The target is a putative mercuric reductase from Eubacteriales, possibly a single domain of the full protein.

Target sequence: MRKKLLVDGMTCMNCVRHLKEALEEDIQGVNVIEVSLEGKYALVDVDETVSKDMLKEVVEDLGYELKGIE

The site is mostly helical. It combines acidic residues (E21, E25, D26, E57, E60 and D61) with nonpolar ones (A22, V58 and L62), and extends to a patch around T11, C12, C15 and H18. The binder is a 75-residue minibinder.

Starting sequence: SPHPPYFNYAKLFRELGLPGPPPVPAHEVEEFEVYEENGEYYARLIARGETYVVRVPEEYRARAERLQRYWERAQ

The binder initially meets the target through F7 and N8 in its N-terminal loop, K11 in helix 1, and R63, R66, L67, R69, Y70 and R73 in helix 2. Each round modifies the incumbent, the best design so far, and substitutions carry forward only when the variant replaces it. All structures and outcomes here are model predictions, untested by experiment.

## Round 1: positions 63 and 70

Changing R to K at position 63 and Y to L at position 70 weakens predicted binding. In the incumbent's helix 2, R63 forms a salt bridge with target D61, while Y70 lies against target A22, D26, D61 and L62 and hydrogen-bonds to D26. The variant cannot be placed reliably. Losing either the guanidinium group or the phenolic ring could be responsible.

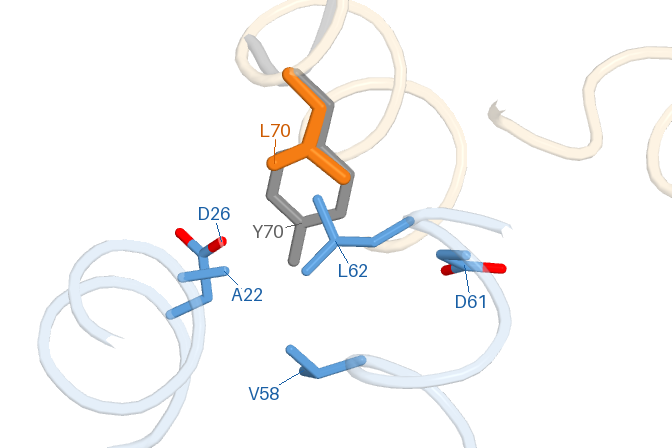
Y to L at position 70, overlaid on the incumbent's pose, with the old side chain gray, the new one orange and target A22, D26, V58, D61 and L62 blue. Dashes in these pictures mark polar contacts in a single prediction; the text goes by what most predictions agree on, which may be fewer bonds.

## Round 2: positions 11 and 73

Substituting K to R at position 11 and R to L at position 73 is predicted to be tolerated, with no clear gain, so the incumbent stays. Binder R11 keeps the salt bridge to target E60 and adds one to D61, while position 73 trades its bridge to target E25 for packing against H18. These changes may offset each other.

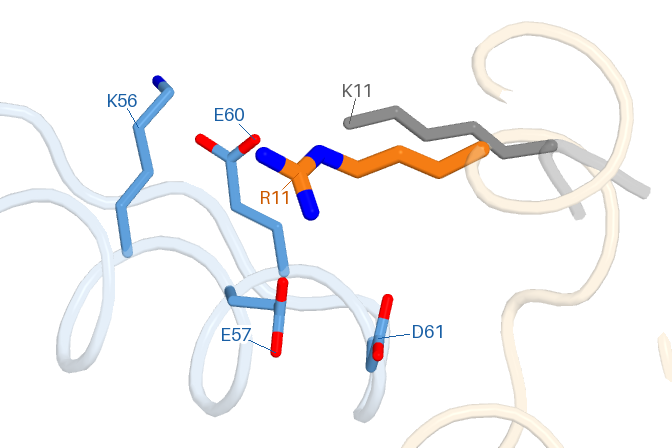
K to R at position 11, beside target K56, E57, E60 and D61.

## Round 3: positions 67 and 70

With L to R at position 67 and Y to T at position 70, predicted affinity falls. Both original side chains rest on target D61, and the variant has no dependable binding geometry. Threonine is probably too short to cover the tyrosine's footprint, although the new arginine may also contribute.

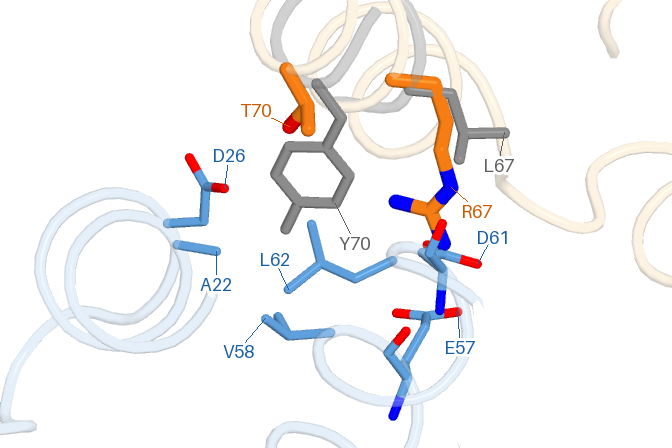
L to R at position 67 and Y to T at position 70, overlaid on the incumbent's pose near target A22, D26, D61 and L62.

## Round 4: positions 5 and 18

P to L at position 5 and L to A at position 18 together increase predicted affinity, and the variant becomes the incumbent. Binder P5 only grazes target C15, L62 and Y64, whereas L5 packs against C15 and H18. Binder H3 also gains contact with target C12, although helix 2 loses some packing on target E57 and D26. Better nonpolar contact at position 5 is a plausible cause, since loop position 18 has no persistent target contact in either form.

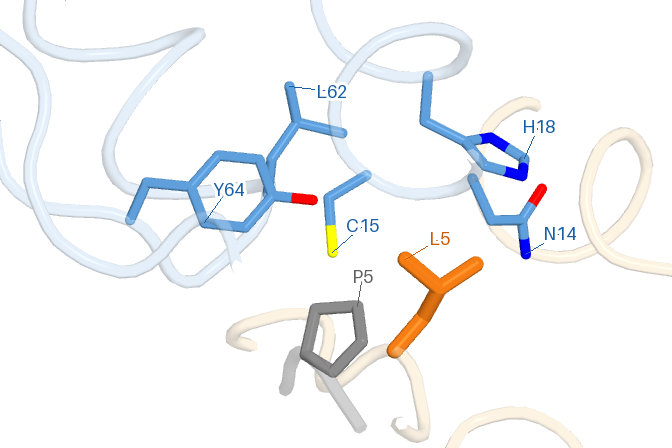
P to L at position 5, with target N14, C15, H18, L62 and Y64.

## Round 5: position 63

R to Y at position 63 makes the design much less likely to bind, by the model. Binder R63 lies along target E57 and pairs with D61, and no reliable complex emerges with tyrosine. A rigid, neutral ring appears to be a poor partner for these carboxylates.

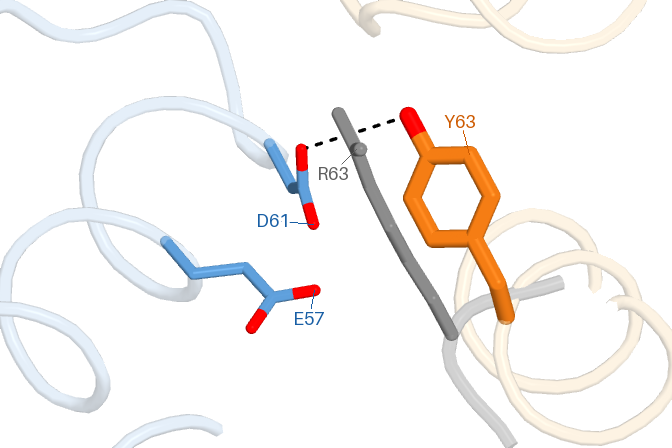
R to Y at position 63, beside target E57 and D61.

## Round 6: positions 73 and 74

After R to K at position 73 and A to S at position 74, predicted binding is weaker. The incumbent's R73 bridges target E25 and D26, but lysine reaches only E25. Serine also gives up a marginal contact with target H18. Arginine's broader charged group may span the acidic pair better, though the two effects are not separated.

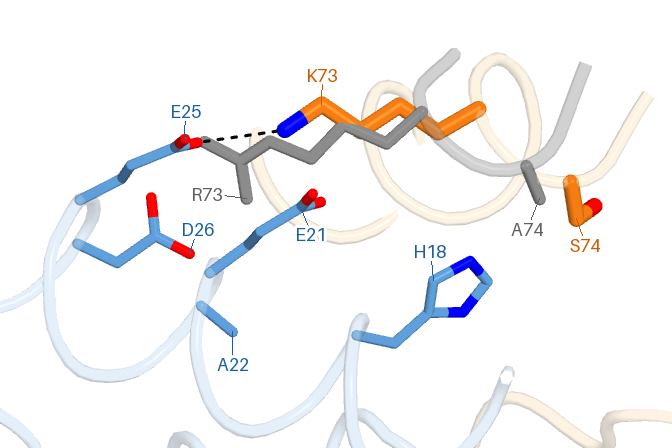
R to K at position 73 and A to S at position 74, near target H18, E25 and D26.

## Round 7: positions 5 and 21

Combining L to P at position 5 with P to L at position 21 decreases predicted affinity. The reversion removes the leucine that meets target C15 and H18, and the binder's placement becomes uncertain. This agrees with round 4, but binder P21, despite lacking a lasting target contact, could matter for the shape of its loop.

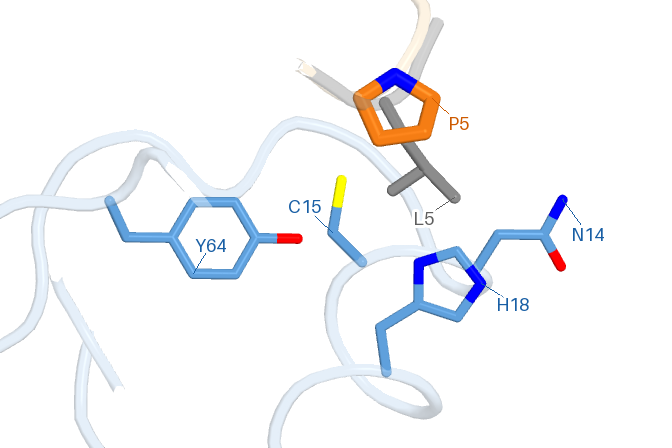
L to P at position 5, with target N14, C15, H18 and Y64.

## Round 8: positions 3 and 8

The pairing of H to S at position 3 and N to H at position 8 is predicted to be damaging. Binder H3 rests on target T11 and C12, while binder N8 hydrogen-bonds to the backbone of target E60 and D61. The variant yields no trustworthy pose. Serine may be too small to keep the packing, or histidine may disturb the close approach of the backbones.

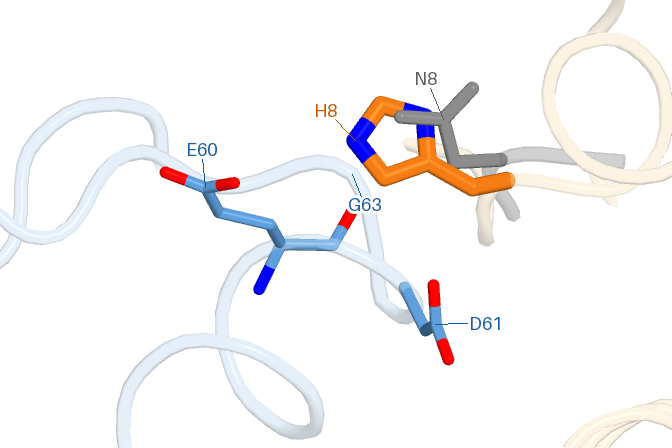
N to H at position 8, overlaid on the incumbent's pose beside target E60, D61 and G63.

## Round 9: position 14

With R to A at position 14, predicted affinity rises sharply, giving a new incumbent. Neither side chain at this helix 1 position contacts the target consistently. Elsewhere, binder Y70 gains a hydrogen bond to the backbone of target V58. The effect seems indirect, and the contacts do not reveal how it arises.

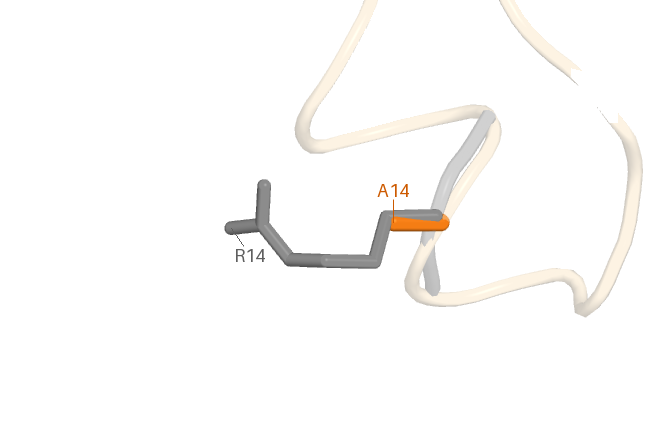
R to A at position 14, with no target residue close enough to draw.

## Round 10: position 67

Changing L to Y at position 67 leaves predicted binding much weaker. The tyrosine still packs against target D61 and even adds a hydrogen bond to it. However, binder Y70 switches its hydrogen bond from the target's V58 backbone to D26, suggesting that the bulky ring unsettles its neighbor on helix 2.

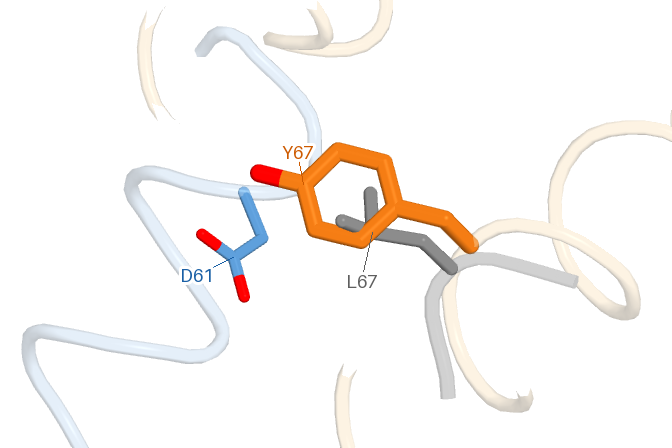
L to Y at position 67, beside target D61.

## Round 11: positions 14 and 18

A to Q at position 14 and A to G at position 18 produce a large fall in predicted affinity. Neither position engages the target steadily before or after, yet binder Y70 loses its bond to the target's V58 backbone. Altered helix stability or loop flexibility could be involved, but direct contacts offer no explanation.

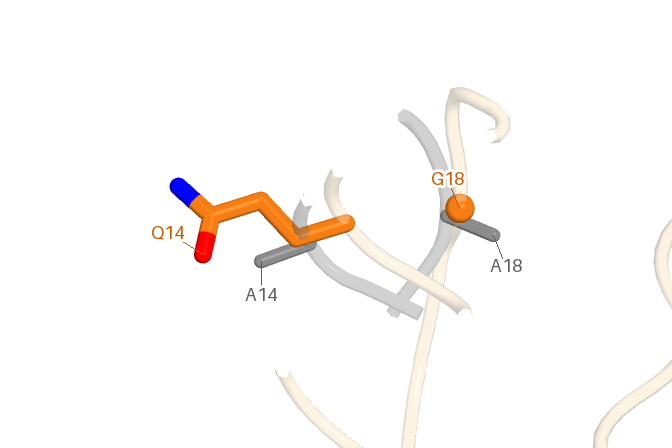
A to Q at position 14 and A to G at position 18, with no target residue within drawing range.

## Round 12: positions 1 and 73

A variant with S to R at position 1 and R to Y at position 73 is far less likely to bind, by the model. Binder S1 has no stable target partner, whereas R73 pairs with target E25 and D26. The variant cannot be positioned with confidence. Lost charge at position 73 may contribute, but leucine there is tolerated in round 2 alongside R11, so ring bulk or the new N-terminal arginine may also matter.

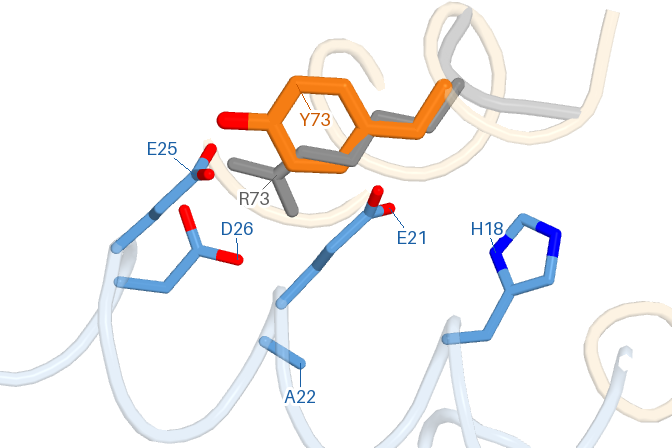
R to Y at position 73, overlaid on the incumbent's pose near target H18, E21, E25 and D26.

## Round 13: positions 60 and 67

Together, Y to K at position 60 and L to M at position 67 strengthen predicted binding, and both enter the incumbent. Binder M67 retains the packing on target D61, and binder R73 gains contact with target E21. Position 60, in helix 2, remains without a regular target contact. Flexible methionine may fit better, or the added positive charge may suit the acidic site.

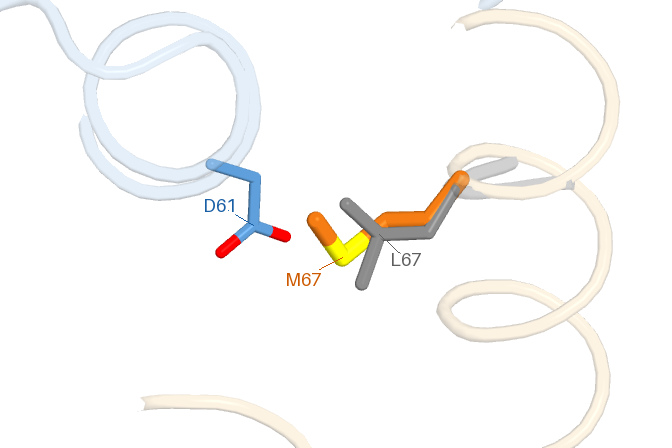
L to M at position 67, beside target D61.

## Round 14: position 63

R to K at position 63, now made alone, greatly decreases predicted affinity. Lysine keeps the salt bridges to target E57 and D61, but its neighbors suffer. Binder R66 loses its contacts with target V58 and D61, and binder Y70 its bond to the V58 backbone. Arginine's shape, beyond its charge, appears to help seat helix 2.

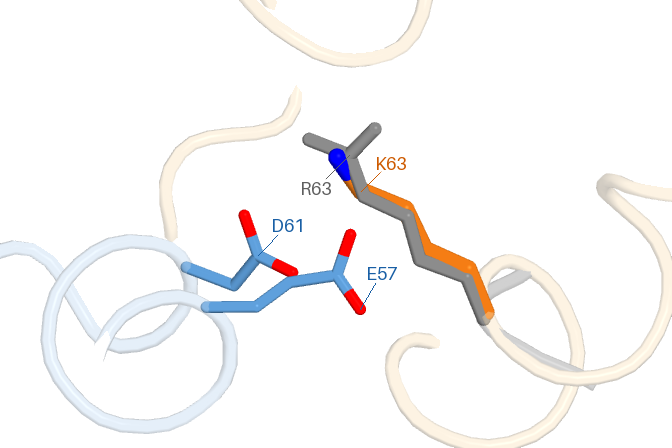
R to K at position 63, with target E57 and D61.

## Round 15: positions 5 and 8

Substituting L to F at position 5 and N to R at position 8 is predicted to be severely damaging. In the incumbent, L5 meets target C15 and H18, and N8 sits against target D61 with a hydrogen bond between their backbones. No credible arrangement is found for the variant, perhaps because larger side chains crowd the loop off the surface.

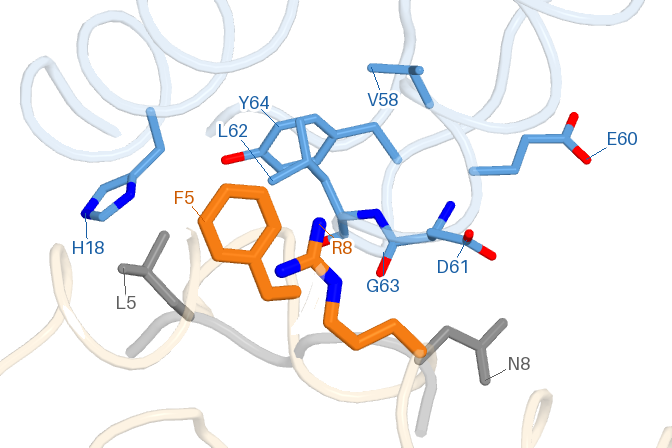
L to F at position 5 and N to R at position 8, overlaid on the incumbent's pose near target H18, E60, D61 and L62.

## Round 16: positions 5 and 63

With L to Y at position 5 and R to N at position 63, predicted affinity falls steeply. The binder gives up the leucine facing target C15 and H18 and the charge facing target E57 and D61, and its pose is unresolved. Given rounds 5 and 14, the short, neutral asparagine might suffice to explain this, so the tyrosine's effect is unknown.

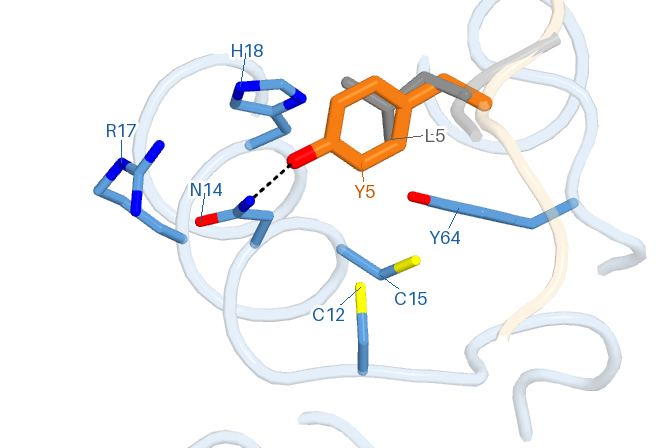
L to Y at position 5, near target C12, C15, H18 and Y64.

## Round 17: position 66

R to Q at position 66 makes predicted binding far weaker. Binder R66 lies against target D26 and V58 and bridges E57 and D61, while glutamine keeps only the D26 contact. Binder Y70 again shifts its hydrogen bond from target V58 to D26. A shorter, uncharged side chain apparently cannot link these parts of the site.

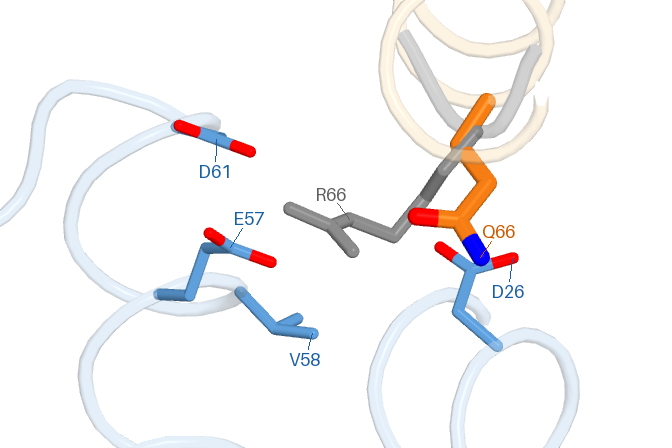
R to Q at position 66, with target D26, E57, V58 and D61.

## Round 18: positions 6 and 66

Following Y to Q at position 6 and R to K at position 66, predicted affinity decreases sharply. Loop position 6 only brushes target L62 and G63 in either form. Binder K66 contacts target D26 and bonds to its backbone, but loses the bridges to E57 and D61, while binder Y70 loses its hold on target V58 and D61. This suggests that charge alone is insufficient at position 66, although position 6 may contribute.

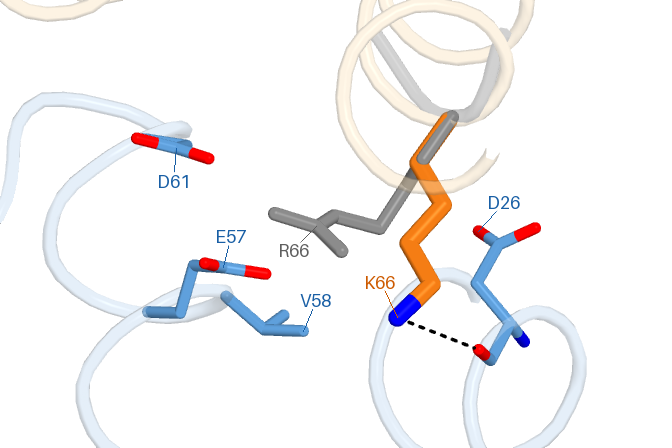
R to K at position 66, with target D26, E57, V58 and D61.

## Final design and target preferences

The best design is the incumbent from round 13, with much stronger predicted binding than the start. It carries P to L at position 5, R to A at position 14, L to A at position 18, Y to K at position 60 and L to M at position 67.

Final sequence: SPHPLYFNYAKLFAELGAPGPPPVPAHEVEEFEVYEENGEYYARLIARGETYVVRVPEEKRARAERMQRYWERAQ

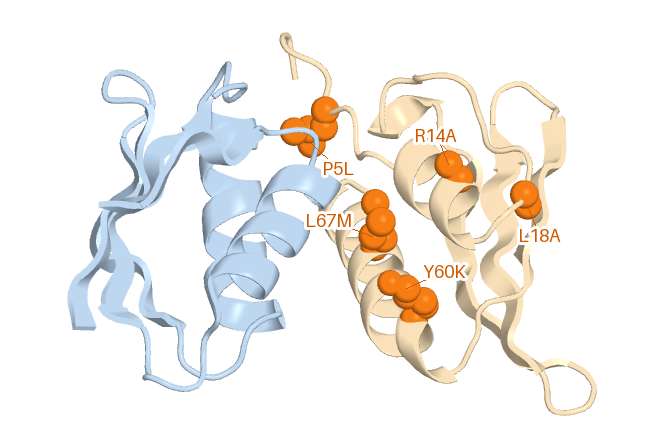
The final complex, with the target pale blue, the binder pale orange and side chains that differ from the start as orange spheres.

The predictions favor an arginine-rich helix 2 facing the target's acidic residues. Binder R63 and R66 pair with target E57 and D61, and have the clearest support from single substitutions. Binder R73 pairs with target E25 and D26 but seems less strictly required, and binder R69, never varied, pairs with target D26. Among these charges, the model favors tyrosine at position 70, covering target A22, D61 and L62 and bonding to the V58 backbone, with methionine or leucine at position 67.

In the binder's N-terminal loop, the favored set is H3 against target T11 and C12, L5 against target C15 and H18, and a compact N8 against target D61, although the evidence comes from paired substitutions. Binder F7 on target L62 and a basic residue at position 11 near target E60 complete the interface. Away from it, alanine is strongly preferred to arginine at position 14.

The predictions argue against replacing binder R63 or R66, even with lysine, and against tyrosine at position 67. More tentatively, they disfavor smaller side chains at position 70 and larger ones at position 8.